# Anatomy of a nanobody interface on a TIGR02301 family protein

An arginine is the most distinctive residue of this site. It lies on a helical surface of a TIGR02301 family protein from Hyphomicrobiales, and a nanobody approaches it with both acidic and aromatic side chains. The structures and binding effects described here are all computed estimates, which experiments would still have to confirm.

Target sequence: MLRMAEVLGSLHYLRNLCGETSSEWRDRMDAIIAAENPDETERLRLVSSFNHGYRAFSDNYLRCTPSALAAIDRYMKEGESLSNEIISRYGN

Starting nanobody: QVQLQESGGGLVQPGGSLRLSCAASGDTSNIFEHGWYRQSPGKQRELVATIMPDGYALHVYSVKGRFTISRENAKNAWYLQMNSLKPEDTGVYYCHAEDKSDVDSWGQGTQVTVSS

The two are predicted to dock like this:
Amino acid sequence: MLRMAEVLGSLHYLRNLCGETSSEWRDRMDAIIAAENPDETERLRLVSSFNHGYRAFSDNYLRCTPSALAAIDRYMKEGESLSNEIISRYGN
Amino acid sequence: QVQLQESGGGLVQPGGSLRLSCAASGDTSNIFEHGWYRQSPGKQRELVATIMPDGYALHVYSVKGRFTISRENAKNAWYLQMNSLKPEDTGVYYCHAEDKSDVDSWGQGTQVTVSS
Repeated sequence: MLRMAEVLGSLHYLRNLCGETSSEWRDRMDAIIAAENPDETERLRLVSSFNHGYRAFSDNYLRCTPSALAAIDRYMKEGESLSNEIISRYGN
Repeated sequence: QVQLQESGGGLVQPGGSLRLSCAASGDTSNIFEHGWYRQSPGKQRELVATIMPDGYALHVYSVKGRFTISRENAKNAWYLQMNSLKPEDTGVYYCHAEDKSDVDSWGQGTQVTVSS
């Protein structure tokens, strides 16, 4: 779950850098928090992981470059893989 | 270096409101995360609220619905609107900034006292 939050945070920064400014990835994180209904310690940890992923690219990715687009592609694939793994766990 | 200055603290009755302000000066171009912390008598300093560059705010449960953090990027300032104040909110409130390299800056603190 923490890695998923971090991936969504990285996508939030990169997708806003290379596309329409939106809150879509924040909204996805908030929906996950609502579904998981964590205590405050876990909520703060999830949000911190999201913000860490968001920060990780803010220093070195100031414009939408080919490198930023490649990072988006990698994180989109990782997010899909993590989502599938989470669904499989809960489906057992 | 970043310098932070709080204002807006004071004495208020239960149920009242205060608005804290934090102004940043110096080399503010790298500030990333803005926040407010508080320290009650006999306790450790604790998080109250944070706000990120995209405007996302996080409030701890004890203040959620009563306090609102906000930021005004053009003025290098952020605020804490405190409504429905309780005696438990009494303490020294510190503004906080973290830059993109995880370097923390702190204000000197402003006293908030909620008492009848």

Residues are numbered sequentially along each chain, so the nanobody numbers follow no antibody scheme.

The arginine is target Arg55. In the starting model, binder Glu98 and Asp102, both in CDR3, formed salt bridges with it, while Phe32 of CDR1 packed against it and target Tyr54. CDR2 covered the middle of the site. There Asp54 paired with target Arg26 and hydrogen-bonded to His12, Tyr56 reached Arg26 and Asp30, and Met52 and Leu58 lay on Asn51, Tyr54, Leu44 and Val47. Each mutant below was compared with the running best, which at first was this starting design.

## 1. Pro53Lys and Asp54Ser

Both substitutions fell in CDR2. Pro53 made only marginal contact with target Tyr54. Its neighbor Asp54 did much more, with a salt bridge to Arg26, a hydrogen bond to His12 and packing against Tyr54.

The mutant was predicted to be deleterious, and the running best stayed as it was. The model gave no reliable placement for either new side chain. Serine has no charge to offer Arg26, which may account for much of the loss, though the lysine was never separated from it.

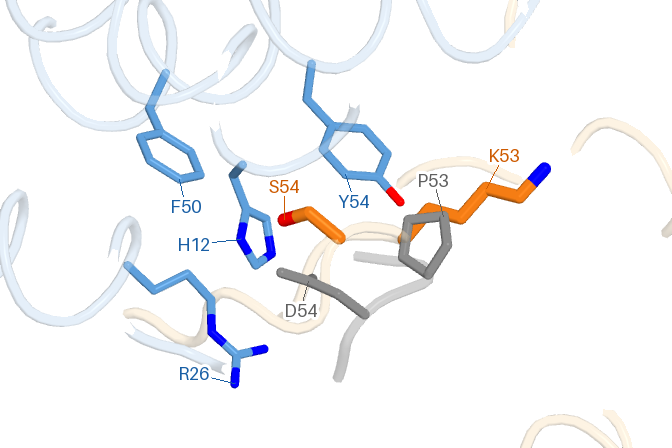
Binder substitutions Asp54Ser and Pro53Lys near target His12, Arg26, Phe50 and Tyr54, with the old side chains in gray, the new ones in orange and the target's residues in blue. Throughout, dashed lines are the polar contacts of just the one model drawn; the text goes by what most predictions agree on, which may be fewer bonds.

## 2. Phe32Glu and Pro53Ile

Phe32, in CDR1, packed against target Tyr54 and Arg55. Pro53 again contributed only a light touch on Tyr54.

This pair was predicted to be deleterious and was not carried forward. Neither replacement had a trustworthy position at the interface. Glutamate could in principle attract Arg55, but it gives up the nonpolar surface that phenylalanine laid on Tyr54, and that is a plausible cause.

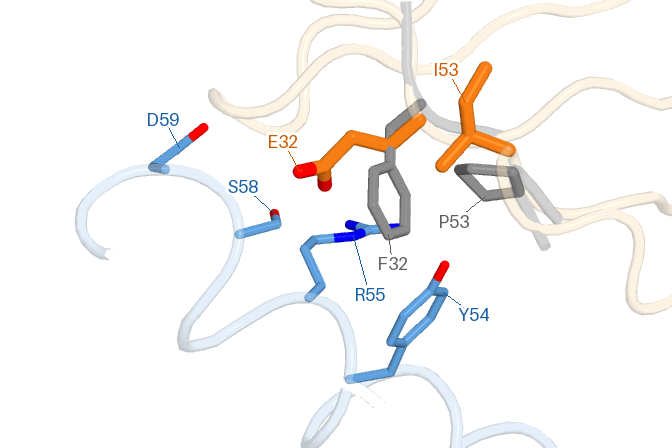
Binder substitutions Phe32Glu and Pro53Ile, laid onto the earlier design's pose, near target Tyr54, Arg55, Ser58 and Asp59.

## 3. Leu58Glu and Lys100Arg

Leu58, in CDR2, packed on target Leu44 and Val47. Lys100, in CDR3, lay against Asp59.

Together the substitutions were predicted to be neutral, so the running best was kept. Glu58 still packed on Leu44 and Val47 and added a salt bridge with Arg43, while Arg100 now rested on Ser58 instead of Asp59. The new charge pairing may have offset the loss of a fully nonpolar side chain.

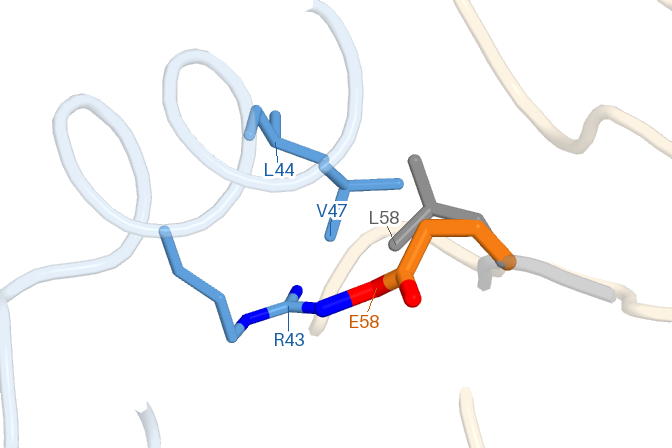
Binder substitution Leu58Glu near target Arg43, Leu44 and Val47.

## 4. Phe32Trp and Glu33Arg

These neighbors are both in CDR1. Phe32 packed on target Tyr54 and Arg55, and Glu33 was only just within reach of Arg55.

The mutant was predicted to be deleterious, leaving the running best in place. No dependable contacts could be assigned to Trp32 or Arg33. One likely problem is that Arg33 brings a positive charge toward the already positive Arg55, but the bulkier tryptophan could be to blame as well.

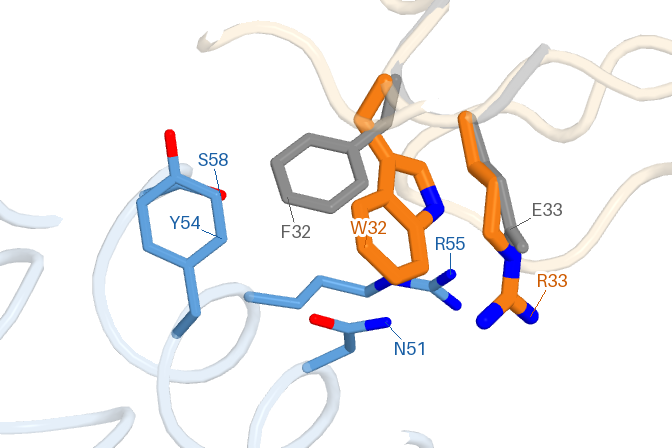
Binder substitutions Phe32Trp and Glu33Arg, laid onto the earlier design's pose, near target Asn51, Tyr54, Arg55 and Ser58.

## 5. Tyr56Trp and Lys100Asp

Tyr56, in CDR2, packed on target Arg26 and hydrogen-bonded to Asp30. Lys100, in CDR3, sat against Asp59.

The combination was predicted to be deleterious and was set aside. The model was unsure where either new residue would go. Asp100 would put a negative charge near the target's own Asp59, a probable source of repulsion, but the effect of the tryptophan cannot be told apart from it.

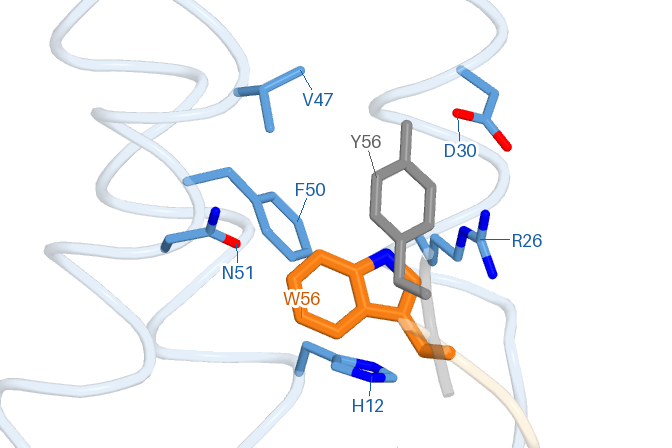
Binder substitution Tyr56Trp near target His12, Arg26, Asp30, Val47, Phe50 and Asn51.

## 6. Asp99Glu and Asp102Glu

Both CDR3 substitutions lengthened an acid without changing its charge. Asp102 formed a salt bridge with target Arg55, whereas Asp99 had only slight contact with the same arginine.

The effect was predicted to be neutral, and the running best did not change. Glu99 and Glu102 each made only slight contact with Arg55, and Asp54 no longer packed on Tyr54. Keeping the negative charge near Arg55 may explain why so little was lost.

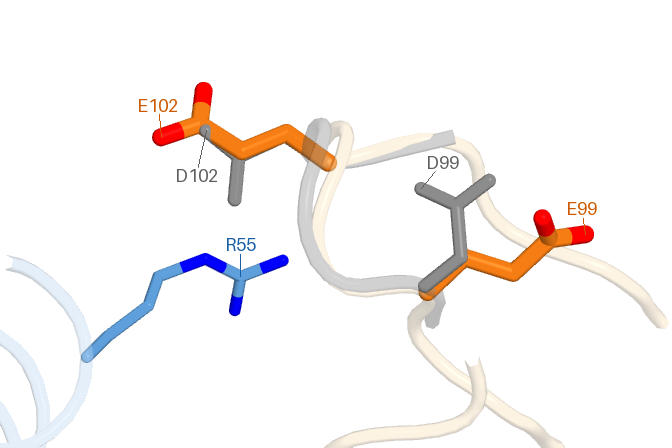
Binder substitutions Asp102Glu and Asp99Glu near target Arg55.

## 7. Tyr56Glu and Lys100Glu

Tyr56 packed on target Arg26 and hydrogen-bonded to Asp30, while Lys100 packed on Asp59. Both became glutamate.

This mutant was predicted to be deleterious, so it went no further. Neither glutamate could be placed with confidence. Each would bring negative charge close to a target aspartate, Asp30 in one case and Asp59 in the other, and repulsion is the simplest inference.

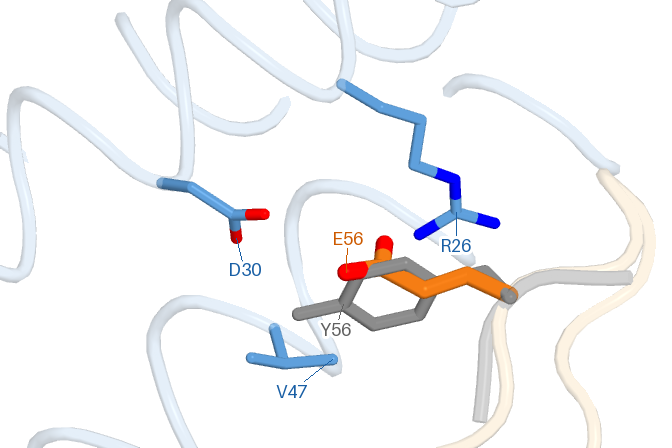
Binder substitution Tyr56Glu, laid onto the earlier design's pose, near target Arg26, Asp30 and Val47.

## 8. Phe32Trp and Glu98Trp

Phe32 packed on target Tyr54 and Arg55. Glu98, in CDR3, held a salt bridge with Arg55.

Introducing the two tryptophans was predicted to be deleterious, and the running best remained. Their positions were not resolved. Trp98 cannot replace the negative charge that glutamate offered Arg55, which probably mattered, although Trp32 may have added to the damage.

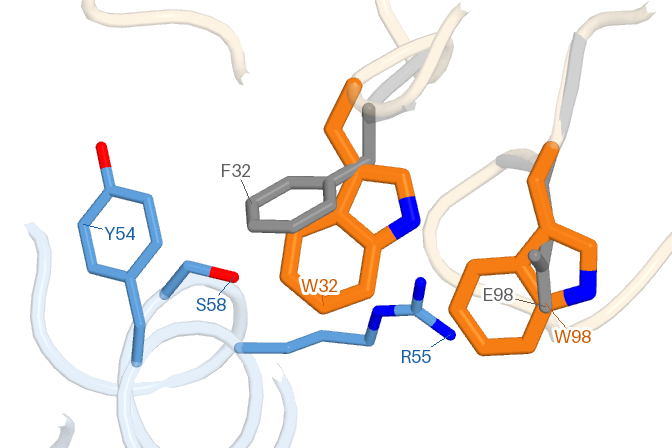
Binder substitutions Phe32Trp and Glu98Trp, laid onto the earlier design's pose, near target Tyr54, Arg55 and Ser58.

## 9. Asp54Gln and Asp102Gln

Here a neutral amide replaced an acid at two places. Asp54 paired with target Arg26, hydrogen-bonded to His12 and packed on Tyr54. Asp102 formed a salt bridge with Arg55.

The mutant was predicted to be deleterious and was not adopted. Neither glutamine had a settled pose. Glutamine can hydrogen-bond but carries no charge, so the likely cost was the salt bridges to both arginines, in proportions this pair cannot reveal.

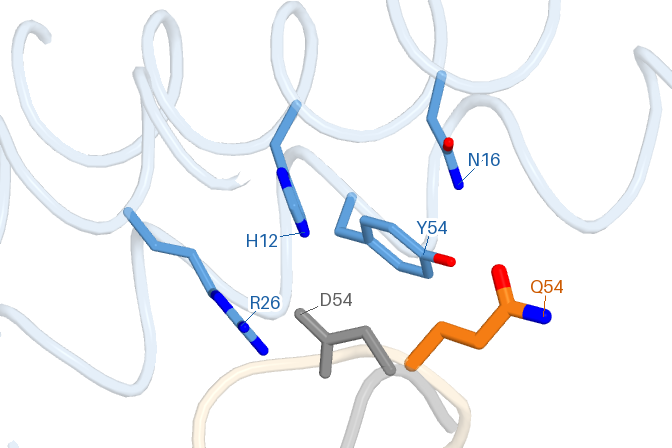
Binder substitution Asp54Gln near target His12, Asn16, Arg26 and Tyr54.

## 10. Leu58Phe and Asp99Gly

Leu58 packed on target Leu44 and Val47. Asp99 had only slight contact with Arg55.

The pair was predicted to be deleterious, and the running best stood. The model offered no firm contacts for Phe58 or Gly99. Phenylalanine is nonpolar like leucine but larger, and it may be too big for this spot; the glycine's share is unknown.

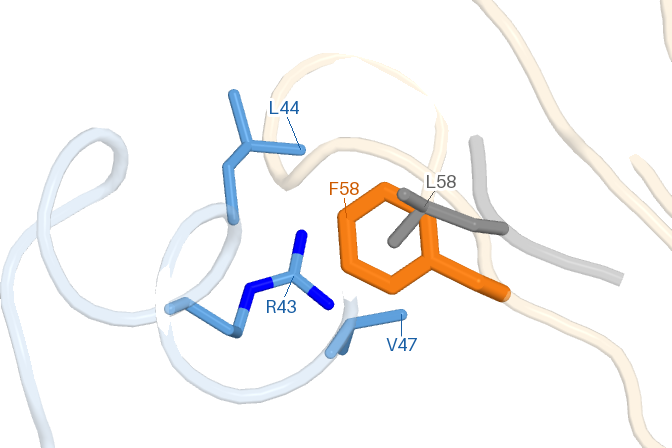
Binder substitution Leu58Phe near target Arg43, Leu44 and Val47.

## 11. Met52Trp and Asp102Glu

Met52, in CDR2, packed on target Asn51 and Tyr54. Asp102 formed its salt bridge with Arg55.

This mutant was predicted to be beneficial and became the running best. Trp52 packed on Val47 and Asn51, Glu102 kept the salt bridge with Arg55, and Tyr56 now also packed on Asp30. Tryptophan's larger aromatic surface is the likelier source of the gain, since Asp102Glu had been neutral alongside Asp99Glu, but the two were not tested apart here.

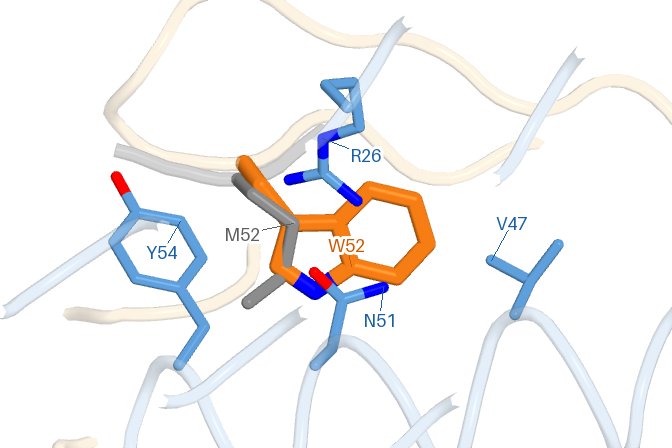
Binder substitution Met52Trp near target Arg26, Val47, Asn51 and Tyr54.

## 12. Leu58Val and Asp99Thr

Leu58 packed on target Leu44 and Val47, and Asp99 touched Arg55 only lightly.

The pair was predicted to be beneficial, and both substitutions were carried forward. Val58 kept its packing on Val47 but not on Leu44, and Thr99 made the same light contact with Arg55. These contacts do not explain the improvement, nor do they show which substitution produced it.

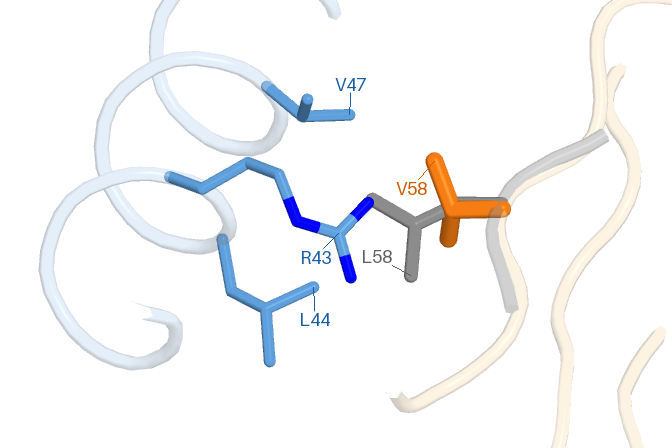
Binder substitution Leu58Val near target Arg43, Leu44 and Val47.

## 13. Asp54Asn and Tyr56Ser

In the new running best, Asp54 paired with target Arg26, hydrogen-bonded to His12, packed on His12 and Tyr54, and made a backbone hydrogen bond to Tyr54. Tyr56 packed on Arg26 and Asp30 and hydrogen-bonded to Asp30.

The mutant was predicted to be strongly deleterious and was dropped. Both new side chains lacked a believable pose. Asparagine is nearly the size of aspartate but uncharged, which would cost the Arg26 salt bridge; serine also removes the whole aromatic ring at position 56.

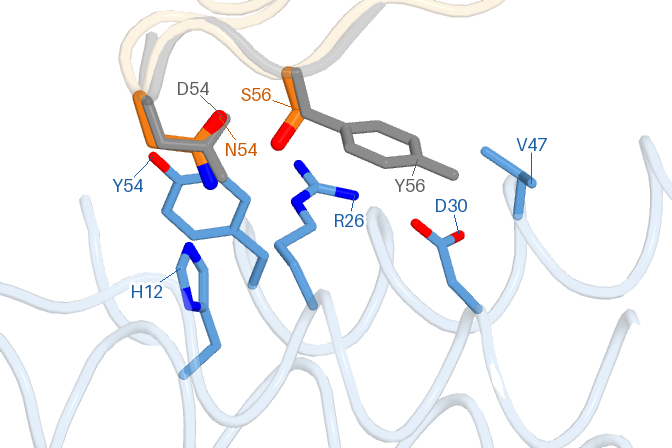
Binder substitutions Asp54Asn and Tyr56Ser, laid onto the earlier design's pose, near target His12, Arg26, Asp30, Val47 and Tyr54.

## 14. Asp54Glu and Tyr56Trp

The same two positions changed again, this time conservatively. Asp54 served target Arg26, His12 and Tyr54, and Tyr56 served Arg26 and Asp30.

Even so, the pair was predicted to be strongly deleterious, and the running best held. Neither side chain was placed reliably. Glu54 keeps the charge but is longer, and Trp56 keeps an aromatic ring but is bulkier and has no hydroxyl. Size may therefore matter here as well as charge, though the pair leaves open at which position.

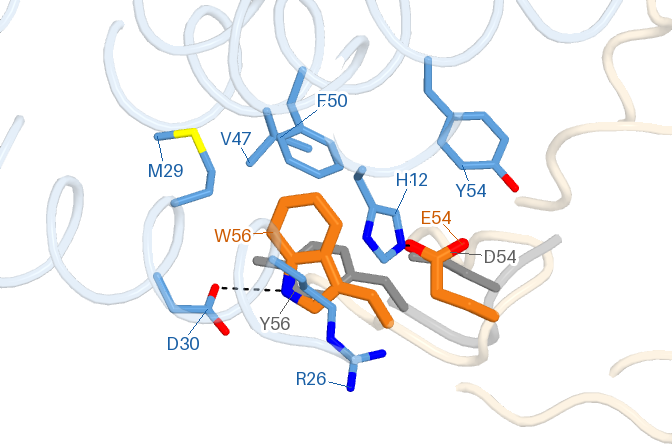
Binder substitutions Tyr56Trp and Asp54Glu near target His12, Arg26, Met29, Asp30, Val47, Phe50 and Tyr54.

## 15. Glu33Tyr and Asp54Pro

In the running best, Glu33 formed a salt bridge with target Arg55. Asp54 kept its contacts with Arg26, His12 and Tyr54.

The substitutions were predicted to be strongly deleterious, so neither was kept. No credible interface emerged for Tyr33 or Pro54. Both replacements remove a negative charge that had faced a target arginine, which is probably the common thread.

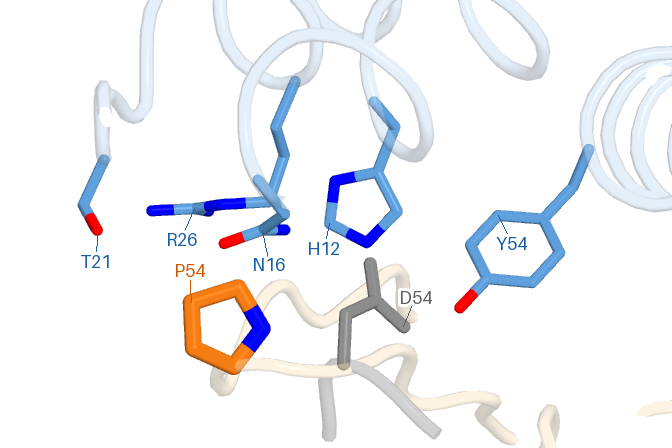
Binder substitution Asp54Pro near target His12, Asn16, Thr21, Arg26 and Tyr54.

## 16. Phe32Leu and Pro53Ile

Phe32 packed on target Tyr54 and Arg55, and Pro53 packed on Tyr54.

The mutant was predicted to be beneficial and became the running best. Leu32 packed on Arg55 alone, and Ile53 on Tyr54. Trp52 exchanged Val47 for Tyr54, while Tyr56 gained Val47. Against this, Glu33 lost its salt bridge with Arg55 and Asp54 its backbone bond to Tyr54. Nonpolar side chains at both changed positions may suit this patch, but the mixed contacts do not fully account for the gain.

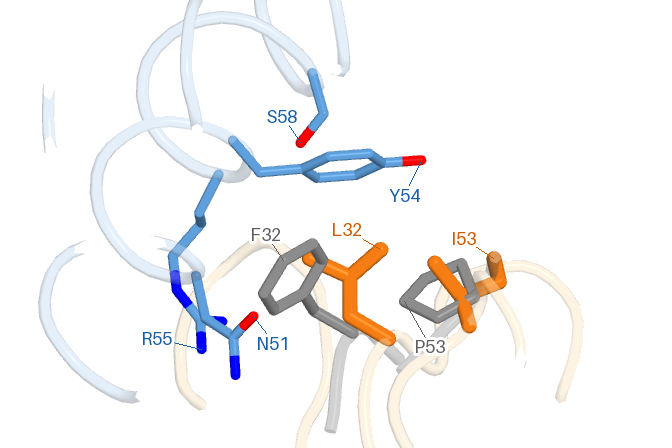
Binder substitutions Phe32Leu and Pro53Ile near target Asn51, Tyr54, Arg55 and Ser58.

## 17. Tyr56Trp and Val58Ala

Tyr56 now packed on target Arg26, Asp30 and Val47 and hydrogen-bonded to Asp30. Val58 packed on Val47.

This mutant was predicted to be strongly deleterious, and it was not taken up. The model could not place either residue convincingly. Alanine offers Val47 less nonpolar surface than valine, a possible contribution, but the tryptophan changed at the same time.

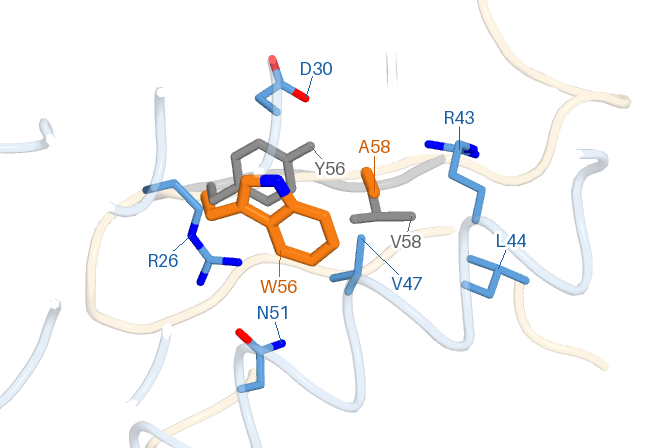
Binder substitutions Tyr56Trp and Val58Ala, laid onto the earlier design's pose, near target Arg26, Asp30, Arg43, Leu44, Val47 and Asn51.

## 18. Tyr56Gln and Lys100Tyr

Tyr56 contacted target Arg26, Asp30 and Val47. Lys100 by now had only faint contact with Arg55, Ser58 and Asp59.

The pair was predicted to be strongly deleterious, leaving the running best unchanged. The new side chains had no well-defined positions. Glutamine can still hydrogen-bond but lacks an aromatic ring, so lost packing is a reasonable suspicion, with Tyr100 a possible accomplice.

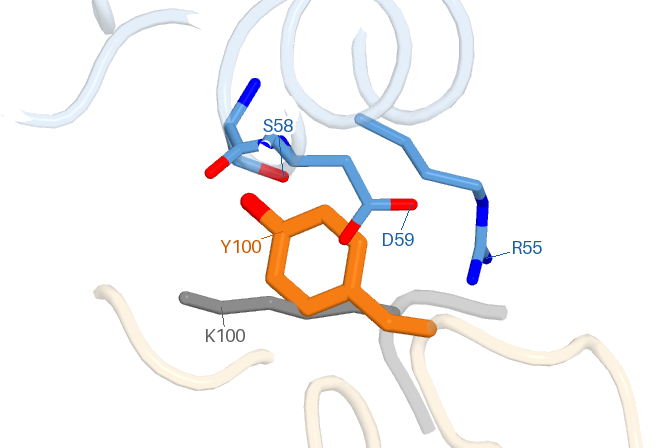
Binder substitution Lys100Tyr, laid onto the earlier design's pose, near target Arg55, Ser58 and Asp59.

## 19. Tyr56Asp and Glu102Leu

Tyr56 had the same contacts with target Arg26, Asp30 and Val47. Glu102 packed on Arg55 and formed a salt bridge with it.

The mutant was predicted to be strongly deleterious and was rejected. Neither residue was modelled with confidence. Leu102 gives up the charge facing Arg55, while Asp56 sets a negative charge near Asp30; either could be responsible.

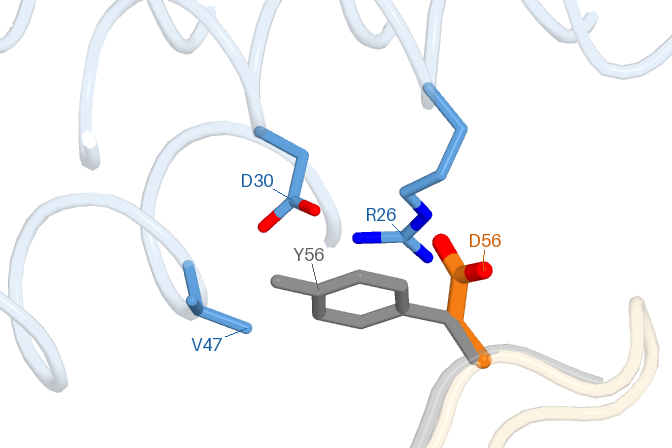
Binder substitution Tyr56Asp, laid onto the earlier design's pose, near target Arg26, Asp30 and Val47.

## The best design

The best design overall was the mutant from section 16. Relative to the start it carried Phe32Leu, Met52Trp, Pro53Ile, Leu58Val, Asp99Thr and Asp102Glu. It was predicted to be far better than the starting nanobody, with moderate confidence in its modelled interface.

Final nanobody: QVQLQESGGGLVQPGGSLRLSCAASGDTSNILEHGWYRQSPGKQRELVATIWIDGYAVHVYSVKGRFTISRENAKNAWYLQMNSLKPEDTGVYYCHAETKSEVDSWGQGTQVTVSS

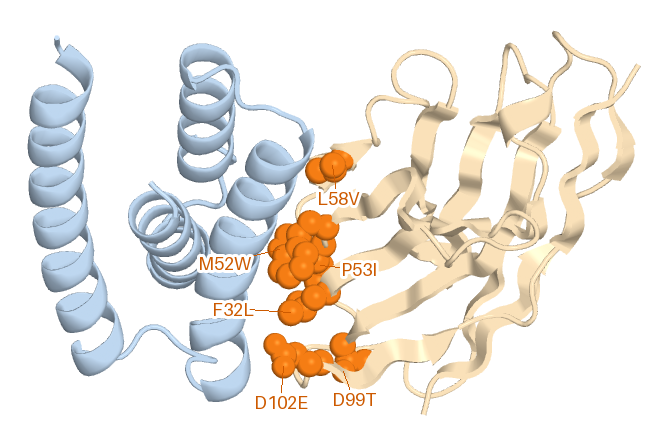
The whole final complex, with the target in pale blue, the binder in pale orange and the side chains that differ from the start as orange spheres.

## What this target wants from a binder

The predictions favor keeping CDR2 at the center of the interface. Aspartate at position 54 faces target Arg26 and His12, and every replacement tried there, including glutamate, came out worse. Tyrosine at 56 looks just as demanding: tryptophan, glutamine, serine and both acids all failed in its place. These changes always came with a partner, so the pattern is strong but not proof for either position alone.

Target Arg55 calls for negative charge. Glutamate at 98 and an acid at 102 supply it, and mutants that lost either charge fared badly, again in company. Around Tyr54, Asn51 and Val47, the predictions favor nonpolar or aromatic surface: tryptophan at 52, isoleucine at 53 and leucine at 32. At 58, a mid-sized nonpolar residue such as valine looks best, although glutamate was tolerated beside Arg43.

What to avoid, on this evidence, is positive charge near Arg55, negative charge near Asp30 or Asp59, and extra bulk at 32, 56 or 58. His59 and Tyr61, which contact Arg43 and Glu40, were never varied, so their importance remains untested.